Mutating a nanobody against a helix-turn-helix protein

The target is a helix-turn-helix domain-containing protein from Alphaproteobacteria: MSTYLTQREAAEALRLSERTLERHRLTGTGPRFVKAGRRVLYRPADIEAWAEANTYASTSESKEVANG

The starting nanobody, numbered sequentially along its chain: QVQLVESGGGSVQAGGSLRLSCAASGSTLKPILMGWFRQAPGKEREGVAALYPLLGSTYYANSVKGRFTVSLDNAKNTVYLQMNSLKPEDTALYYCAAAESYSRRRLRPEAYDYWGQGTQVTVSA

Computed backbone of the complex, before any changes:
């Protein structure tokens, strides 16, 4: 059984605001999504795939330069 | 930052079961990635199971598939490792780990930012 995430849940999972996730959807730069009527839903696997493709160790690495 | 506290370790005979718990606390209550690792004396730390708490996705090492189950209690921000059909080869110090990013290397220690101190699991023949 697949579990879908709402836009709010997907945004939380990606550490993004809903507005930012909406922008990604509009510009074609975000995770794949499914339309269910007026609602936008995300499959966990699509969120995971997108995050892995757009994730670096940048959070840890970027802080080392700023505090150095 | 994130503090991880494991519990539930102990001694059990082969064929038995144990349930490990990992409570996350500190500034971040819901890590992006949680994992269970184990290390037997003289061996490298190896990944056992992983979970993306906000997605529900789970992953397992081949050696434990069908015997171990990782799960999350969202209300308690606690991740569990249910270990069934335990074998002497499962004897190890078990660690909970957490990360703030997604990773294809989720069963490798390098993917993780925070580590608990470990809980001993001993399985006798």
């Amino acid at each position: 059984m697949s579990t879908y995430l709402t836009q709010r849940e997907a945004a939380e999972a990606l550490r993004l605001s809903e507005r930012t996730l909406e922008r990604h959807r509009l510009t074609g730069t975000g995770p794949r999504f499914v339309k269910a009527g007026r609602r936008v839903l995300y499959r966990p696997a699509d969120i995971e795939a997108w995050a892995e493709a757009n994730t670096y160790a940048s959070t840890s690495e970027s802080k080392e330069v700023a505090n150095g | 930052q994130v503090q991880l506290v494991e519990s539930g370790g102990g001694s059990v005979q082969a064929g038995g079961s144990l349930r490990l718990s990992c409570a996350a606390s500190g500034s971040t209550l819901k890590p992006i990635l949680m994992g269970w690792f184990r290390q037997a004396p003289g061996k490298e730390r190896e990944g056992v199971a992983a979970l993306y708490p906000l997605l529900g996705s789970t992953y397992y090492a081949n050696s434990v598939k069908g015997r171990f189950t990782v799960s999350l209690d969202n209300a308690k921000n606690t991740v569990y490792l249910q270990m069934n059909s335990l074998k002497p080869e499962d004897t190890a110090l078990y660690y909970c780990a957490a990360a703030e990013s997604y990773s294809r290397r989720r069963l490798r220690p390098e993917a993780y930012d925070y580590w608990g101190q470990g809980t001993q699991v001993t399985v006798s023949a």

All structures and binding outcomes here are computed, and none has been tested by experiment.

1. Q: What does K30->D/S103->E do to the starting nanobody? A: Predicted affinity decreases sharply, and no reliable complex emerges. K30 in CDR1 hydrogen bonds to target R15 through its backbone, while S103 in CDR3 grazes target E52. A glutamate at 103 may repel E52, but the two mutations cannot be judged separately. The starting design remains the parent sequence.

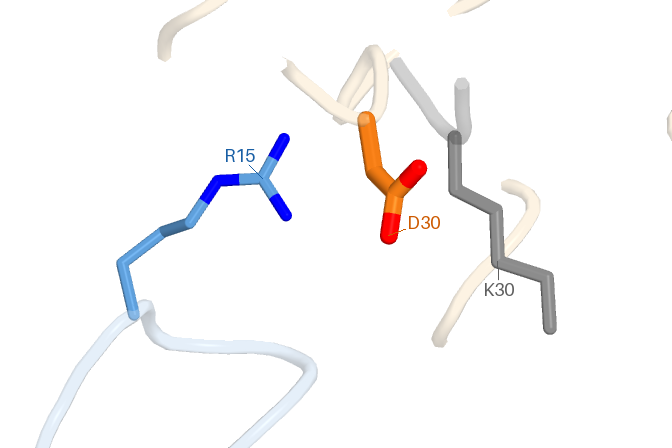
K30->D near target R15, overlaid on the parent's pose, with the old side chain gray, the new one orange and target residues blue. The close-ups each come from a single predicted structure, whose polar contacts are dashed; some don't hold up in repeat predictions, and the text doesn't count them.

2. Q: How does L55->Y/R104->Y fare? A: It comes out far behind in the prediction, with no dependable pose. L55 in CDR2 rests against P44, I47 and E48 on a target helix, and R104 in CDR3 lies against target E52. Tyrosine may be too bulky for the leucine's site.

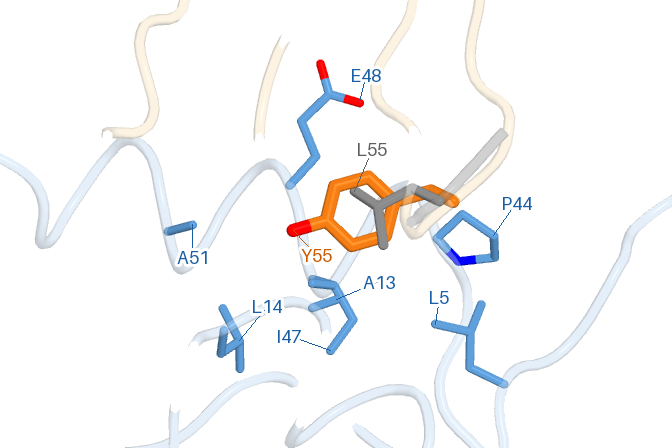
L55->Y overlaid on the parent's pose, near target P44, I47 and E48.

3. Q: What happens with I32->F/S101->D? A: This is expected to be a much weaker binder, and its placement is uncertain. I32 in CDR1 packs against target R15, whereas S101 in CDR3 has no stable contact. A rigid ring may not fit where the branched isoleucine does.

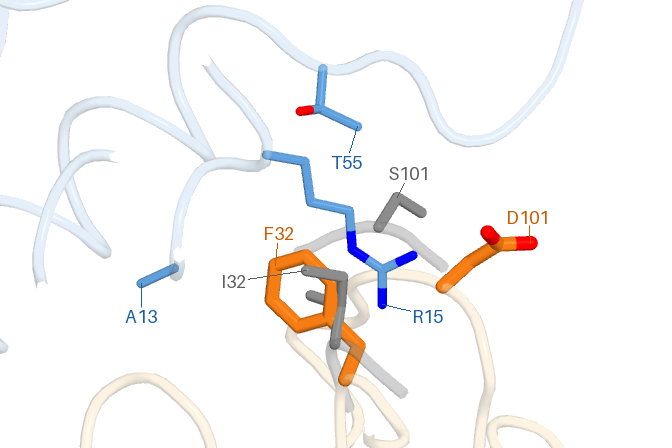
I32->F/S101->D with target A13, R15 and T55.

4. Q: What is the effect of Y102->T/R106->H in CDR3? A: Predicted affinity is far lower, and the pose is unresolved. Y102 hydrogen bonds to the backbone of target A13 and packs against A51 and E52, while R106 forms a salt bridge with target E52. Threonine probably lacks the reach, and histidine is mostly uncharged.

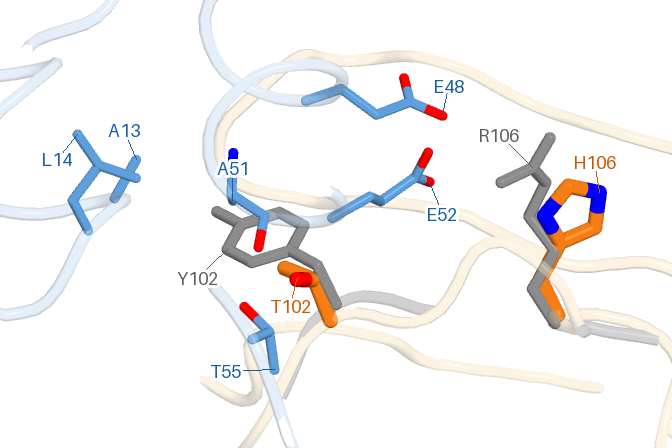
Y102->T/R106->H overlaid on the parent's pose, near target A13, A51 and E52.

5. Q: How does Y52->F/Y59->R in CDR2 compare? A: It is predicted to impair binding. F52 still packs against target E48 but lacks the hydroxyl that bonded to target E52. R59, despite its positive charge, keeps neither the tyrosine's hydrogen bond nor its packing with E48. Binder Y102 also slips off E52.

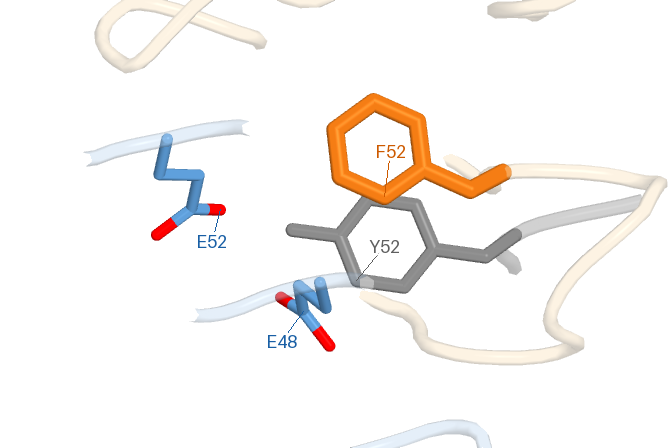
Y52->F with target E48 and E52.

6. Q: And Y52->N/Y59->R? A: Predicted affinity decreases. The shorter N52 only brushes target E48 and loses the bond to E52, and R59 again finds no lasting partner. Binder R104 gains hydrogen bonds to the backbone of target E52 and A53, apparently too little to compensate.

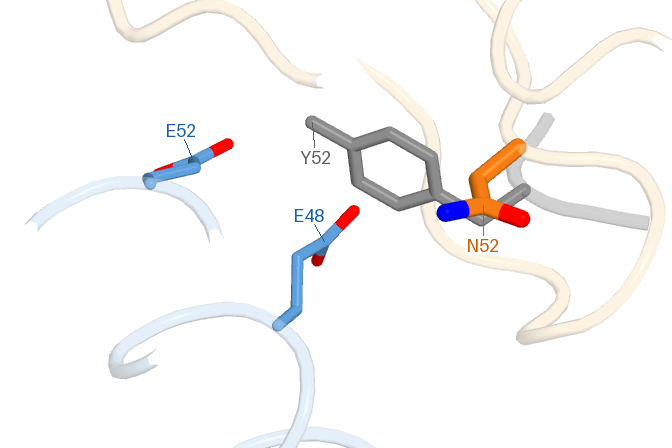
Y52->N with target E48 and E52.

7. Q: What does Y59->S/R104->H do? A: Predicted affinity is essentially unchanged, so the parent sequence stays. S59 gives up target E48 and H104 only skims target E52, while binder Y52 gains packing against E52. The contacts at 59 and 104 thus look dispensable here, which points to position 52 as a likely contributor to the losses in trials 5 and 6.

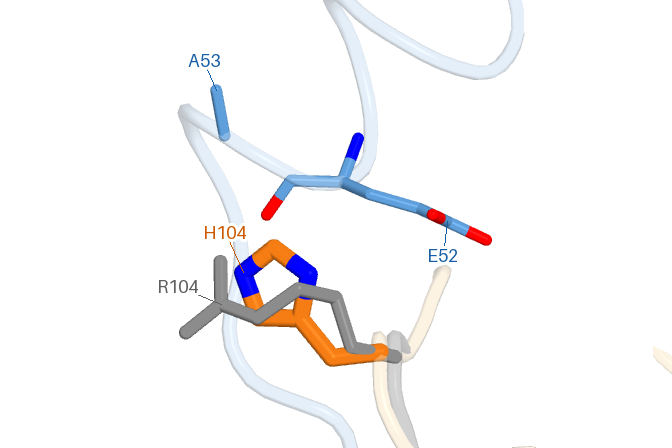
R104->H with target E52 and A53, the parent overlaid on the new pose.

8. Q: What follows from L55->Q/S57->T in CDR2? A: The pair is predicted to impair binding severely, leaving no credible pose. Glutamine puts a polar amide where leucine meets target P44 and I47, a likely mismatch. Threonine keeps a hydroxyl like the one S57 offers target E48, though its own effect is unknown.

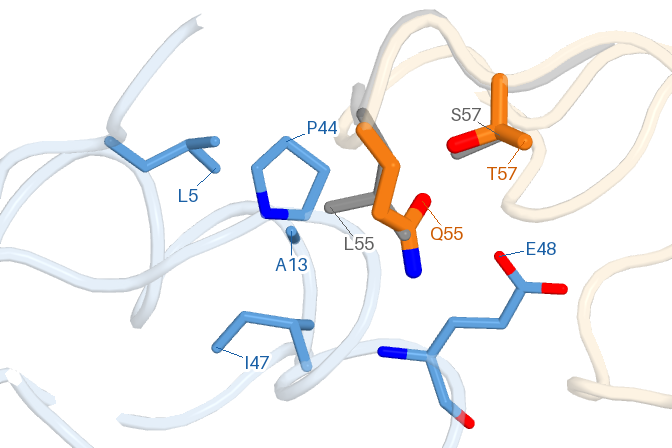
L55->Q/S57->T overlaid on the parent's pose, near target P44, I47 and E48.

9. Q: How does I32->Y/S57->W perform? A: It comes out well behind in the prediction and cannot be placed reliably. Large rings replace the isoleucine on target R15 and the serine bonded to target E48. Position 32 may again resist an aromatic, although the tryptophan could also be responsible.

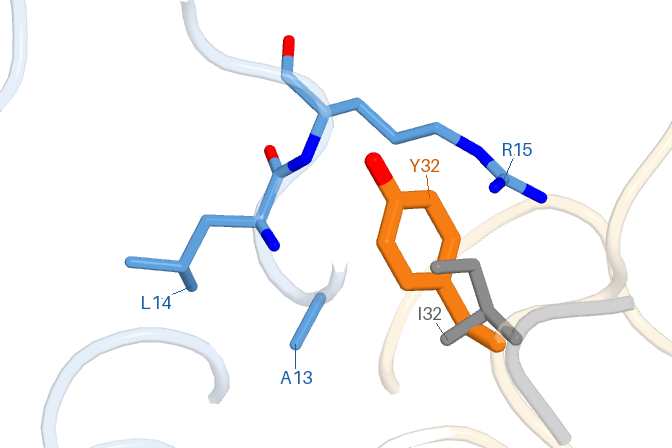
I32->Y overlaid on the parent's pose, near target A13, L14 and R15.

10. Q: What about Y102->H/R104->Y? A: Predicted affinity drops steeply, with no trustworthy pose. Histidine may be too short to span target A13, A51 and E52 as Y102 does. Tyrosine at 104, which removes a positive charge beside E52, also appears in trial 2 and may share the blame.

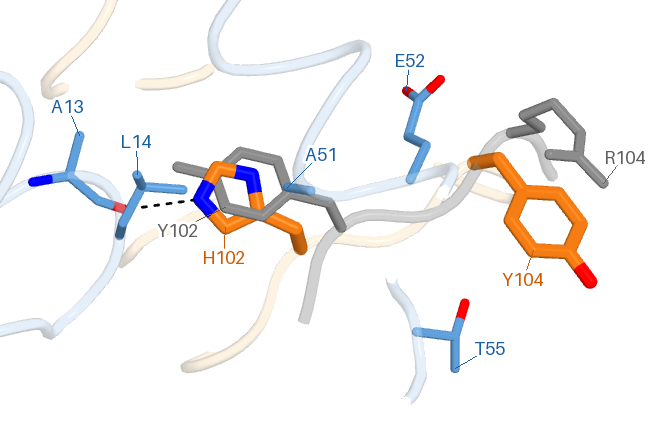
Y102->H/R104->Y with target A13, A51 and E52.

11. Q: What does T28->D/Y102->F change? A: The variant is expected to be a weaker binder. Position 28 in CDR1 has no stable target contact before or after. F102 packs against target L14, E48, A51 and E52 but loses the hydrogen bond to the A13 backbone, suggesting that extra packing does not replace the hydroxyl.

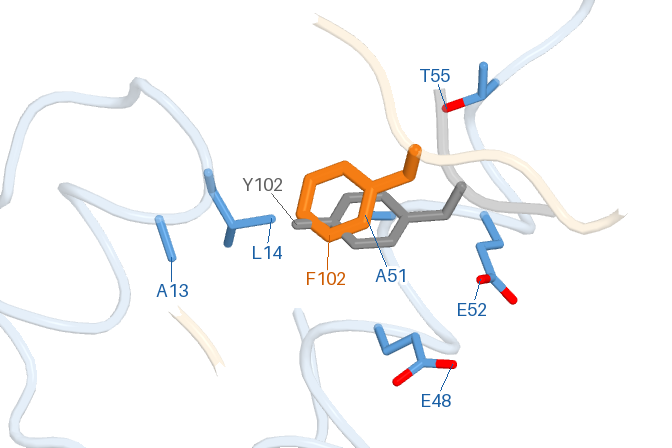
Y102->F with target A13, L14, E48, A51 and E52.

12. Q: How does L54->Y/S101->R fare? A: Predicted affinity increases. L54 in CDR2 touches only target A13, whereas Y54 spreads over E12, A13 and R15 and hydrogen bonds to R15. Like the serine, R101 has no stable contact here. The ring and hydroxyl are the more visible explanation, though neither mutation is tested alone. Both enter the parent sequence.

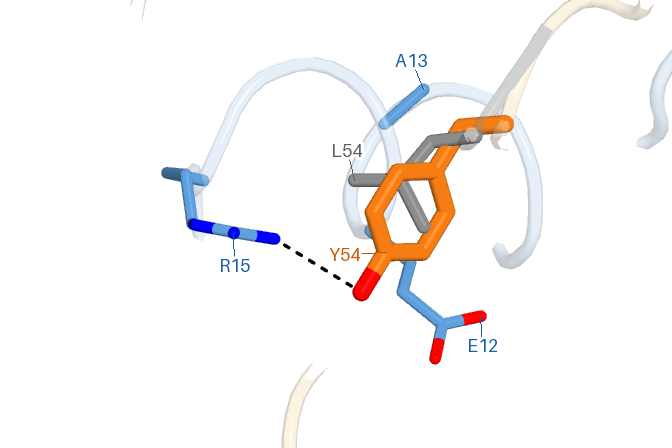
L54->Y with target E12, A13 and R15.

13. Q: What is the effect of L29->R/Y59->H? A: It comes out ahead in the prediction, and the contacts do not explain why. R29 in CDR1 packs against target R15 as the leucine does, but brings like charges together. H59 preserves the hydrogen bond and packing with target E48, while binder R106 loses a salt bridge it has with E48 in the parent sequence. Both mutations are carried forward.

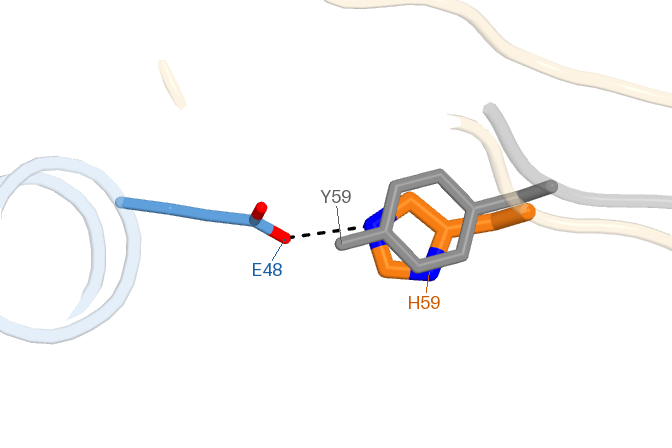
Y59->H with target E48.

14. Q: What happens with S57->R/T58->I in CDR2? A: The pair is predicted to improve binding. In place of serine's hydrogen bond to target E48, R57 forms a salt bridge with it and packs along P44, A45 and E48. A long, flexible cation plausibly suits this acidic helix. Position 58 has no stable contact as either residue, but an indirect role remains possible. Both join the parent sequence.

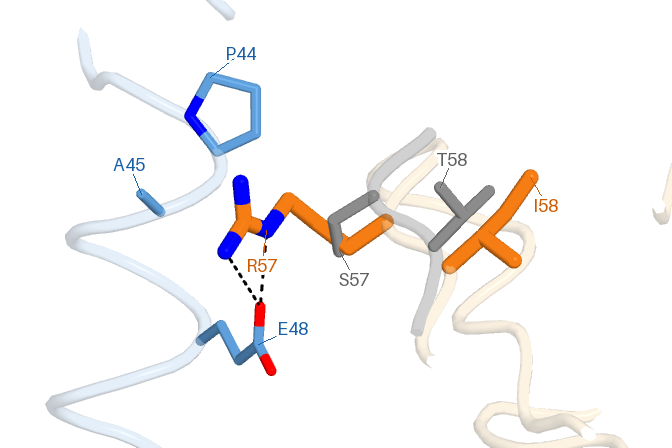
S57->R/T58->I with target P44, A45 and E48.

15. Q: How does I32->Y/R104->V compare? A: Predicted affinity is much lower, and no convincing pose forms. I32 packs against target R15, and R104 by now rests on target E52 and A53, which valine may not reach. Since histidine is tolerated at 104 in trial 7 and every variant with a ring at 32 fares badly, the tyrosine is the likelier cause.

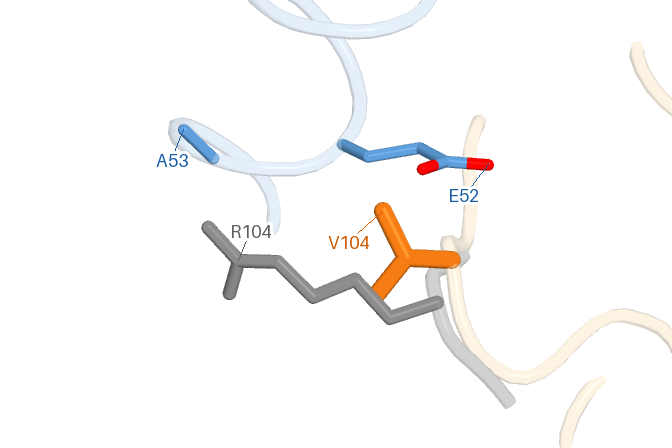
R104->V overlaid on the parent's pose, near target E52 and A53.

16. Q: What does R29->Y/Y52->N do? A: The result is expected to be a far weaker binder. Y29 only grazes target R15, and N52 loses the tyrosine's packing on target E48 and E52 and its hydrogen bond to E52. Binder Y54 also stops packing against R15. New contacts from binder L55 to target A13 and P44, and from binder Y102 to target L14, evidently do not make up for this.

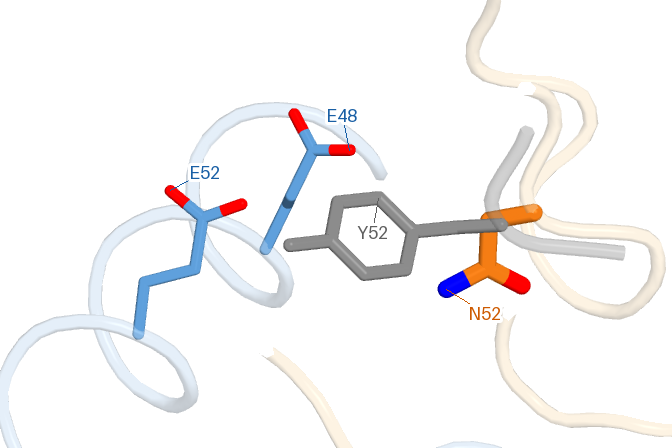
Y52->N with target E48 and E52.

The best design overall comes from trial 14 and carries L29->R/L54->Y/S57->R/T58->I/Y59->H/S101->R. It has a confidently modelled interface and far higher predicted affinity than the start.

Its sequence is: QVQLVESGGGSVQAGGSLRLSCAASGSTRKPILMGWFRQAPGKEREGVAALYPYLGRIHYANSVKGRFTVSLDNAKNTVYLQMNSLKPEDTALYYCAAAERYSRRRLRPEAYDYWGQGTQVTVSA

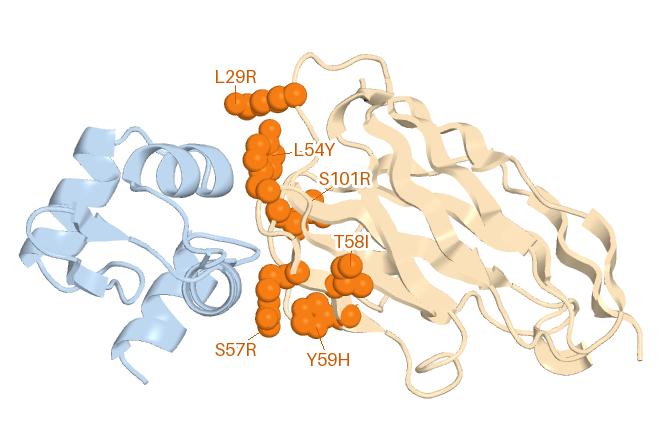
The final complex, with the target pale blue, the binder pale orange and side chains that differ from the start as orange spheres.

What does this target want from a binder? Along the helix bearing target E48 and E52, the predictions favor hydrogen-bond donors and well-placed positive charges: binder R57 and H59 for E48, and Y52 and R106 for E52. They favor a compact hydrophobic residue, binder L55, against target I47. Binder Y102 links the backbone of target A13 to A51 and E52, and tyrosine appears preferred there, as it does at 52.

Around the target's loop residue R15, the favored arrangement combines binder Y54, which packs and hydrogen bonds, with an aliphatic I32, the K30 backbone and a salt bridge from E100. Binder R29 is accommodated there despite its charge, and binder R101 rests against target T55 in the final model.

The predictions argue against rings at binder position 32, bulky or polar replacements for L55, and shortening Y52 or Y102 or removing their hydroxyls. Positive charge is not enough by itself, since arginine at 59 makes no stable contact. Because every trial pairs two mutations, these preferences for single positions remain inferences.